# Designing a minibinder against a GNAT family N-acetyltransferase

A proline sits within a helix on the surface of our target, a GNAT family N-acetyltransferase, with its nonpolar ring on offer. A phenylalanine lies next to it, and the site also takes in a glycine-rich loop. The binder is a 69-residue protein with three helices.

Target sequence: MRIRPARPDEAALLSAIALRSKAYWGYDEAFMAACREELTLDPAAIERRRTAVAEAGGRVLGFVTLVGTPPQGELGMLFVEPDSIGRGVGRRLVDHVRERAGAIGFRRLTIDADPNAEPFYLAMGATRIGTTPSESIPGRELPLLALEIAAAAGA

Starting binder: SMKLSFEELLKLIDEIIEEEREKLKAGELTPEESLEAMALIKEQAEGMGDKEEGEIAWKTFQDKYADLH

Predicted complex (target, then binder):
Amino acid sequence: MRIRPARPDEAALLSAIALRSKAYWGYDEAFMAACREELTLDPAAIERRRTAVAEAGGRVLGFVTLVGTPPQGELGMLFVEPDSIGRGVGRRLVDHVRERAGAIGFRRLTIDADPNAEPFYLAMGATRIGTTPSESIPGRELPLLALEIAAAAGA
Amino acid sequence: SMKLSFEELLKLIDEIIEEEREKLKAGELTPEESLEAMALIKEQAEGMGDKEEGEIAWKTFQDKYADLH
């Protein structure tokens, strides 16, 4: 498994992965429809959001985005194919985004976390700093997490 | 007498990780259960008489749990 920059022509593929990954938690069709816009990437967003993919055997297994301008940023999206859960794909993608964020100059990334993913982020060293409103589901509050970023060596 | 030895804590970590893996595959894992398990392991690790062993145990749990995803 290798991590690489996503290509702009992968936007539709990554959007489909996001939808499958989110639906894996058992959300119904109405909930998924409400989230569709939020889960859709366009080709221009791929580079703007510093999108990276995990790939094995020519297949994309998942992706991650890094948004914002240093020193404060956001881990915007992290999604793994449901049939690839349990292979450490999510961990590899978060490790990549931490390393890249440090190299760019970020000191902290926020995460608007799906409740089902909060334990994973806590295991990765994130801390809960509050809640934030869901952009897609009126009245829903999400865990708001922070991931502290070590300064790059030689900075 | 309720404290786990380092070896006992590592065994408990493995048991919890395997339970979480099976529940995840079955679609039965809830975030509340995962958070409770994490809190238990953290409490045991922080209560270790040997601080280094506690830090190793906690890191071991974090690494194994992250590998579930």

Every structure and effect here comes from computer prediction, and none is confirmed by experiment.

At the start, the binder's second helix lies against that proline, target P119. Its third helix and final residue reach target F120, A123 and R91 and form backbone hydrogen bonds with G86, G88 and G90. Its first helix meets target Y24 and I85. Mutations always refer to the binder, and each step is made from, and compared with, the best design so far.

Step 1. With A26E/E33L/Y65F, predicted binding is essentially unchanged. Binder positions 26 and 33 make no steady contact before or after. In helix 3, F65 touches target P119, F120 and A123 just as tyrosine does, suggesting that the ring can do this job without its hydroxyl. Binder Q62 loses contact with target A123. The starting design stays.

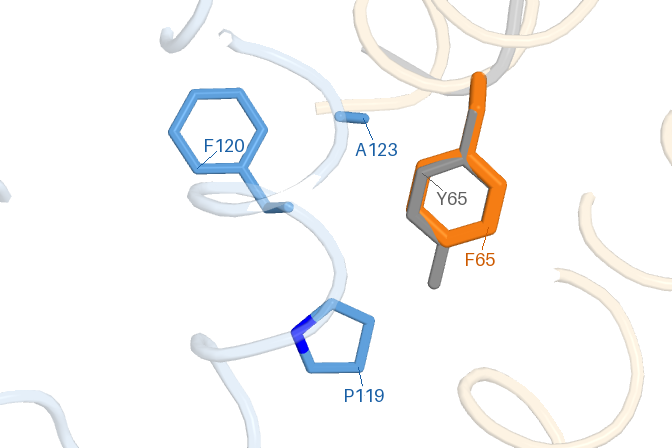
Y65F beside target P119, F120 and A123, with the old side chain in gray, the new one in orange and target residues in blue. Only one of the repeated predictions is pictured each time, with dashes for its possible hydrogen bonds; the discussion ignores those that don't recur across predictions.

Step 2. P31M/D67T/H69V is computed to be unfavorable. In the starting binder, P31 rests on target P115, N116 and P119, D67 forms a salt bridge with target R91, and H69 lies against target F120. The variant cannot be placed reliably, and the loss cannot be pinned on any one mutation.

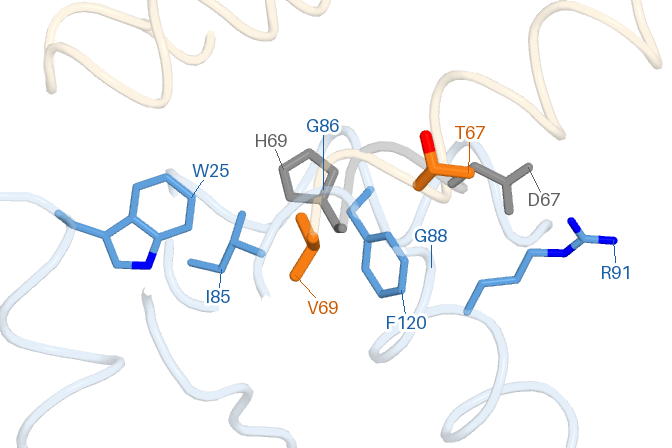
H69V and D67T with target W25, I85, G86, G88, R91 and F120.

Step 3. L24T/Q62D/L68G is expected to give a much weaker binder. The original leucines form backbone hydrogen bonds with target Y24 and G86, respectively; L24 also touches target I85, and Q62 meets target A123. The variant has no dependable placement. Losing nonpolar bulk may matter, as may putting three poorer helix formers into helices.

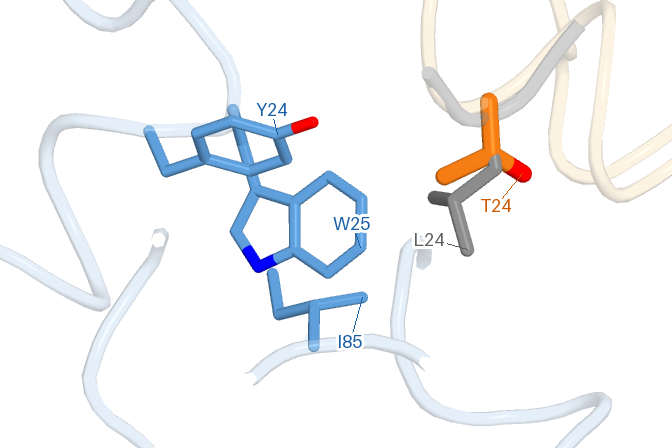
L24T near target Y24, W25 and I85, with the variant laid onto the earlier design's pose.

Step 4. Q62S is predicted to be harmless, though it brings no gain and is not kept. Serine touches target A123 from helix 3, as glutamine does, so this contact does not seem to need a long side chain.

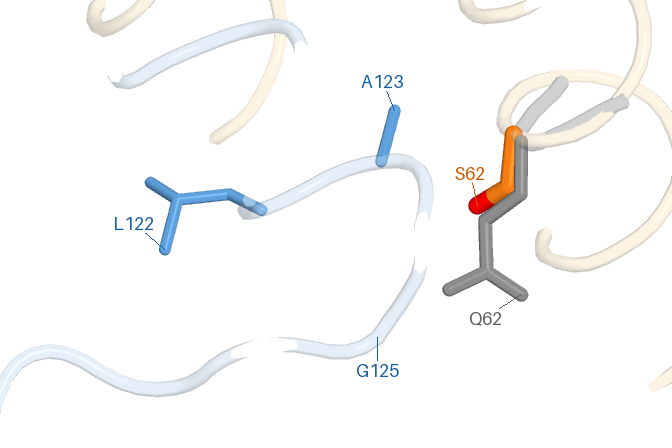
Q62S beside target L122, A123 and G125.

Step 5. A66Q reduces predicted binding. The binder's alanine, in helix 3, sits against target R91, while the glutamine variant has no clear position on the target. A longer, polar side chain may fit poorly in a space that suits a methyl group.

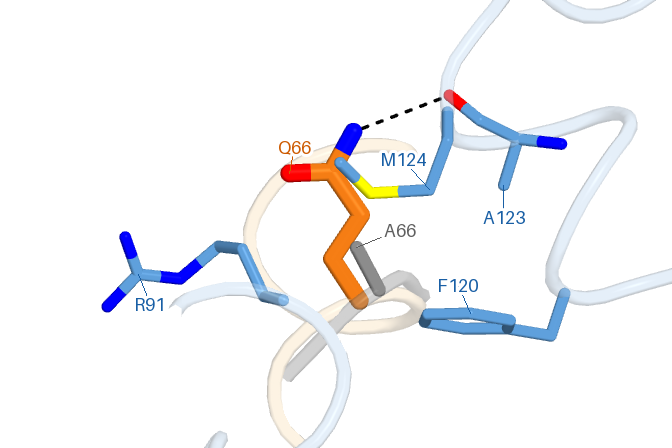
A66Q with target R91, F120, A123 and M124.

Step 6. L35E is computed to be strongly unfavorable. The leucine in binder helix 2 rests on target P119, and with glutamate the arrangement of the complex becomes uncertain. A proline ring offers a carboxylate neither a charge partner nor a hydrogen bond donor, which probably makes burying one here costly.

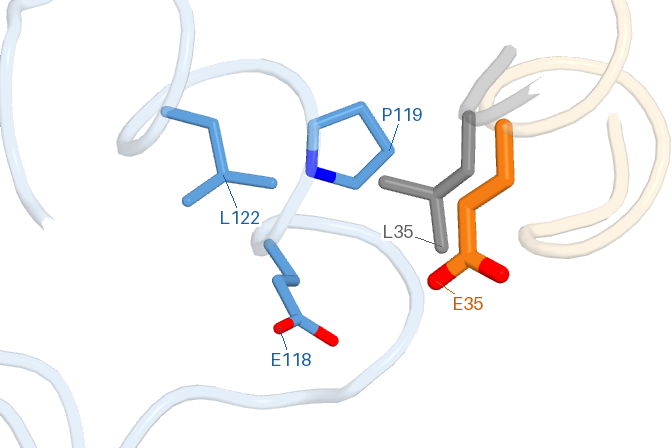
L35E beside target E118, P119 and L122.

Step 7. P31V is predicted to be harmful. The binder's proline, early in helix 2, fits against target P115, N116 and P119, but the valine variant cannot be positioned with confidence. Valine is also nonpolar, so proline's particular shape or its rigid backbone may be what counts.

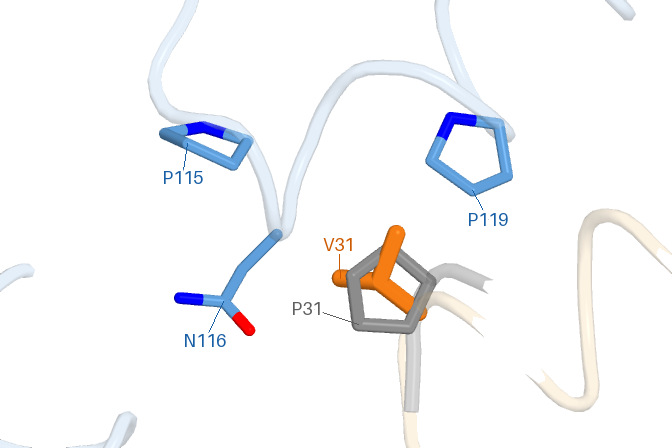
P31V facing target P115, N116 and P119.

Step 8. With G27R/Y65F/D67E, predicted binding is improved. The binder's loop residue R27 reaches target Y24, where glycine has no steady contact. F65 keeps the tyrosine's partners. E67 retains the backbone hydrogen bond to target G88 and the salt bridge to R91, although it no longer packs against that arginine. The added Y24 contact is a plausible source of the gain, but no mutation is isolated. All three carry forward.

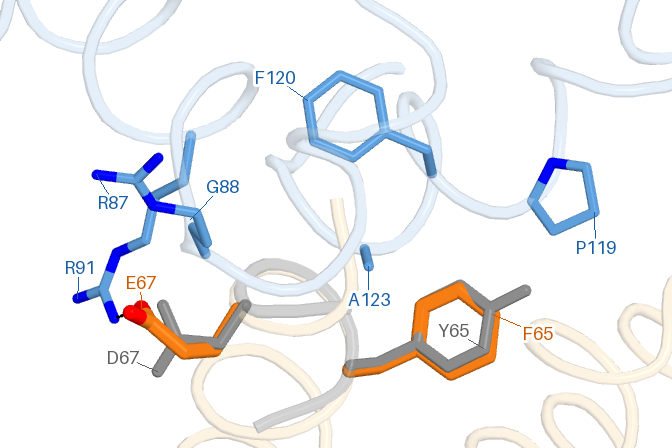
D67E and Y65F with target R87, G88, R91, P119, F120 and A123.

Step 9. H69F is computed to be favorable. The binder's last residue still touches target F120 and now reaches target W25 as well. Its backbone hydrogen bond to target G90 remains, while the one to V89 goes. A more hydrophobic ring seems to suit these aromatic neighbors well enough to outweigh that loss. F69 joins the best design so far.

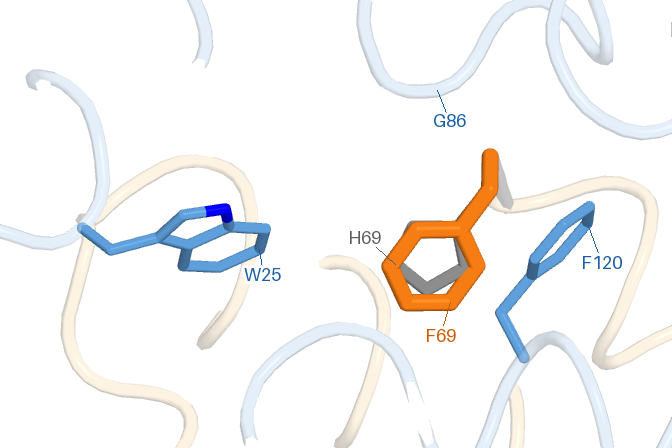
H69F with target W25, G86 and F120.

Step 10. R27E/D63S is expected to make a weaker binder. E27 still touches target Y24, though a carboxylate is generally a poorer partner than arginine for an aromatic face. In helix 3, binder D63 by now packs against target R91 and forms a salt bridge with it, whereas serine offers only a hydrogen bond. Either change could explain the loss.

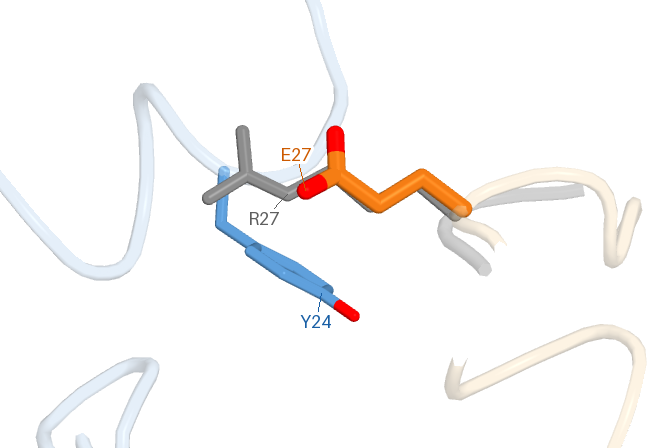
R27E next to target Y24.

Step 11. Predicted binding is reduced by F65W. Tryptophan keeps target P119 and A123 but loses F120, and binder P31 slips out of contact with target P119. The larger ring system may be too bulky to settle here without disturbing helix 2.

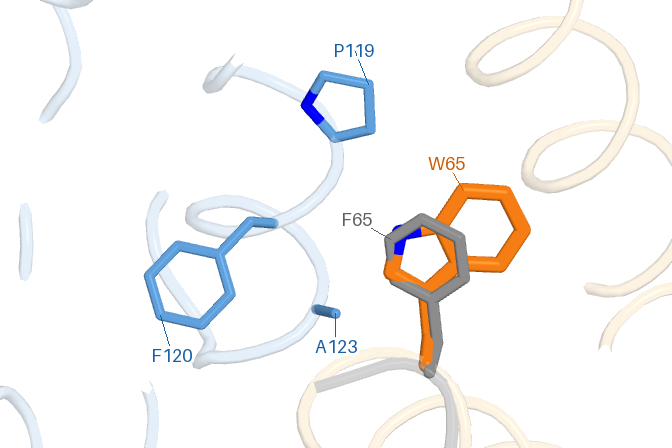
F65W against target P119, F120 and A123.

Step 12. E20I/E67Y is predicted to be helpful. Binder position 20, in helix 1, has no steady target contact in either form. Y67 gives up the salt bridge to target R91 but lies along target G86, R87 and G88, keeping its backbone hydrogen bond to G88. Glycines leave a loop's backbone accessible to a flat ring, which may explain the gain, though an indirect effect of I20 is possible. Both mutations are kept.

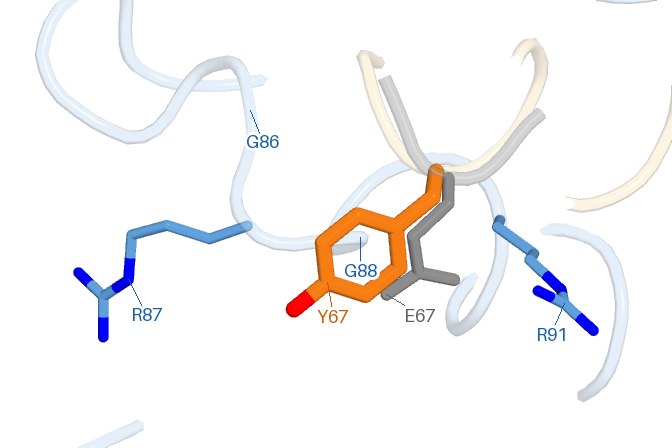
E67Y with target G86, R87, G88 and R91.

Step 13. F65Y/Y67E is computed to be unfavorable. Y65 has the same target partners as phenylalanine. E67 recovers the salt bridge with target R91 but gives up the packing along the glycine-rich loop. Since the swap at position 65 is part of a neutral result in step 1, the missing ring at 67 is the likelier cause.

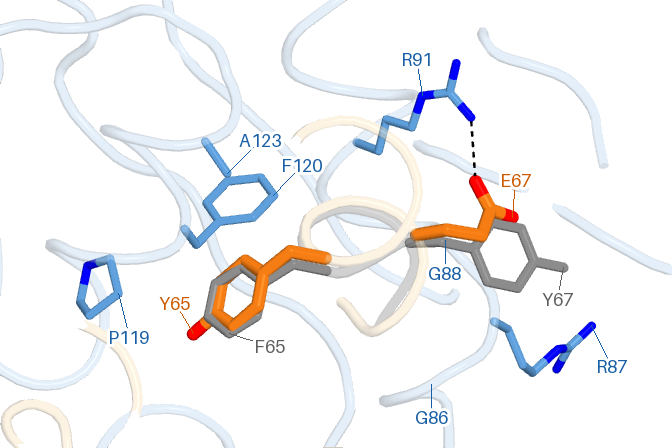
Y67E and F65Y with target G86, R87, G88, R91, P119, F120 and A123.

Step 14. L68G sharply reduces predicted binding. Its backbone hydrogen bond to target G86 survives, but neighboring binder Y67 stops packing against G86. So small a change in contacts hardly explains so large a loss. Glycine's flexibility may loosen the end of helix 3, which presents the binder's backbone to the target loop.

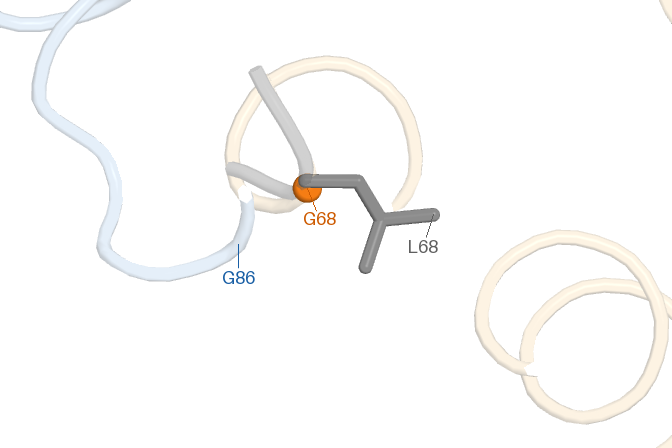
L68G beside target G86.

Step 15. D63E/F69D is predicted to be very harmful. The binder adopts a different pose, in which neither new residue has a steady contact. Position 63 loses target R91, and position 69 loses target W25, F120 and G90. Replacing a ring with a charge among aromatic neighbors is the more drastic chemistry, but the longer acid at 63 may contribute.

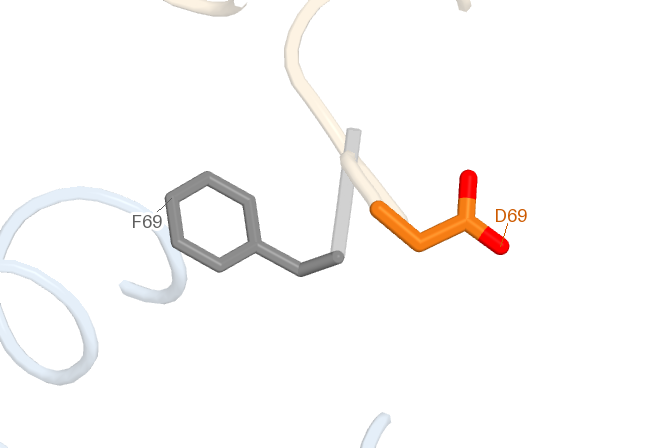
F69D, with the old binder laid onto the new pose.

Step 16. S34F/D63L/F69L is expected to be a far weaker binder. The mutations add bulk where binder S34 meets target P119, remove the charge that pairs with target R91, and take away the ring beside target W25 and F120. No trustworthy pose emerges, and their separate costs are unknown.

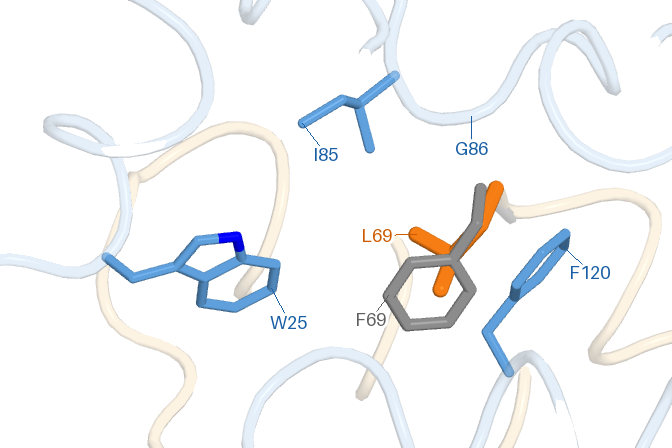
F69L with target W25, I85, G86 and F120.

Step 17. With R27T/A66L/F69P, predicted binding is greatly reduced. The variant's placement is uncertain, so only the old contacts offer clues. Binder A66 by now nestles against target R91, F120 and M124, where leucine may be too large. Threonine may fall short of target Y24, and proline lacks both the aromatic ring and the backbone NH of F69.

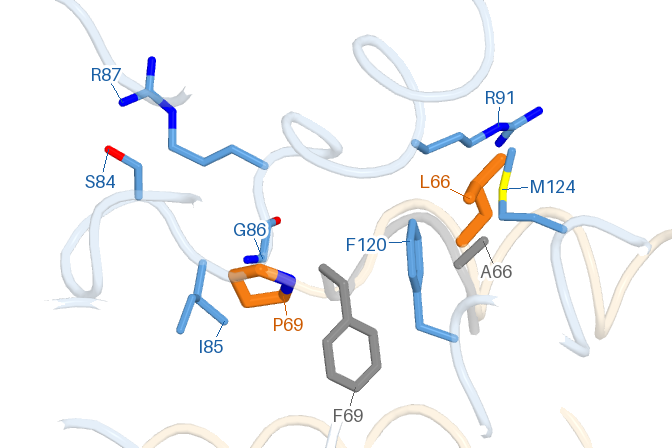
A66L and F69P near target I85, G86, R91, F120 and M124, with the variant laid onto the earlier design's pose.

Step 18. L29W/S34L/D63Y is computed to be highly unfavorable. The binder's loop residue W29 gains contacts with target W25 and N116, L34 still touches target P119, and Y63 meets target R91 without a salt bridge. Meanwhile, binder L24 loses target W25 and I85, and binder P31 loses target P119. The larger side chains appear to make their contacts at the expense of the existing fit.

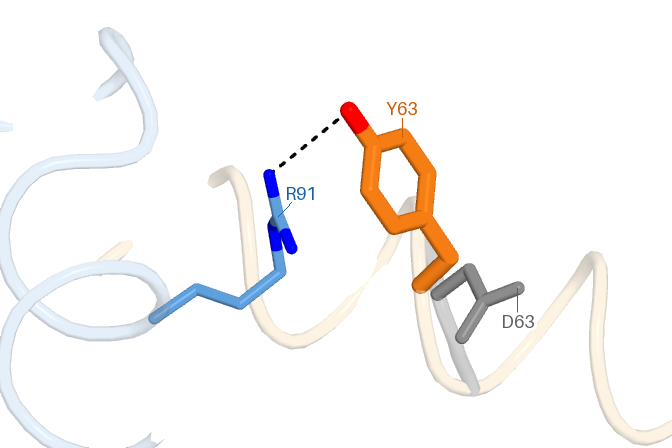
D63Y next to target R91.

Step 19. R27E/L35R/F69L is predicted to be severely harmful. It reverses the charge beside target Y24, puts a charge against target P119 and removes the ring touching target W25 and F120. The complex has no reliable arrangement. The result agrees with step 6 in disfavoring charge at binder position 35, but any of the three could contribute.

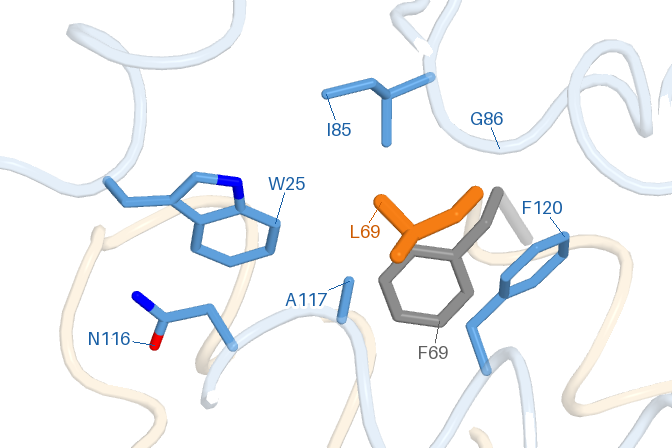
F69L with target W25, I85, G86, N116, A117 and F120.

The best design overall comes from step 12. It differs from the start by E20I/G27R/Y65F/D67Y/H69F and is expected to be a much stronger binder.

Final binder: SMKLSFEELLKLIDEIIEEIREKLKARELTPEESLEAMALIKEQAEGMGDKEEGEIAWKTFQDKFAYLF

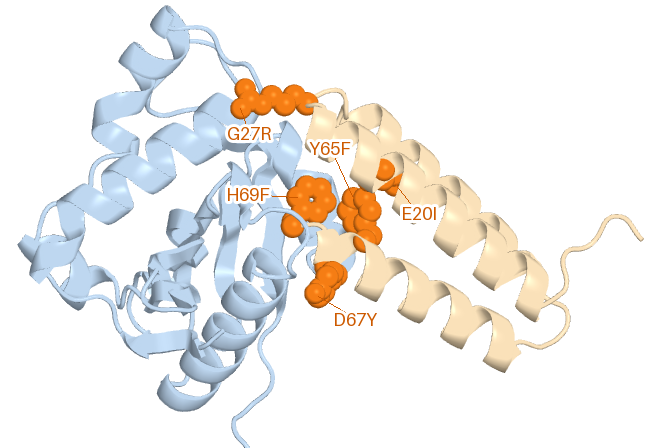
The whole final complex, with the target in pale blue, the binder in pale orange and side chains that differ from the start as orange spheres.

So what does this target want? The predictions favor aromatic rings at the binder's C-terminal end. The clearest case is phenylalanine at 69, against target W25 and F120. Tyrosine at 67 appears to suit the target's glycine-rich loop better than an acid, and position 65 takes a single ring against target P119, F120 and A123. The backbone of binder residues 67 to 69 hydrogen bonds to the target's glycines, with leucine much preferred to glycine at 68.

Around target P119, the predictions favor proline at binder position 31 and nonpolar leucine at 35, alongside S34 and M38. Small alanine suits position 66. Binder L24 and R27 by target Y24, and binder D63 paired with target R91, also look worth keeping, though they are only ever changed in combination. The things to avoid are charge at 35 and probably 69, extra bulk at 65 and 66, a floppy end to helix 3, and large side chains that gain one contact by displacing others.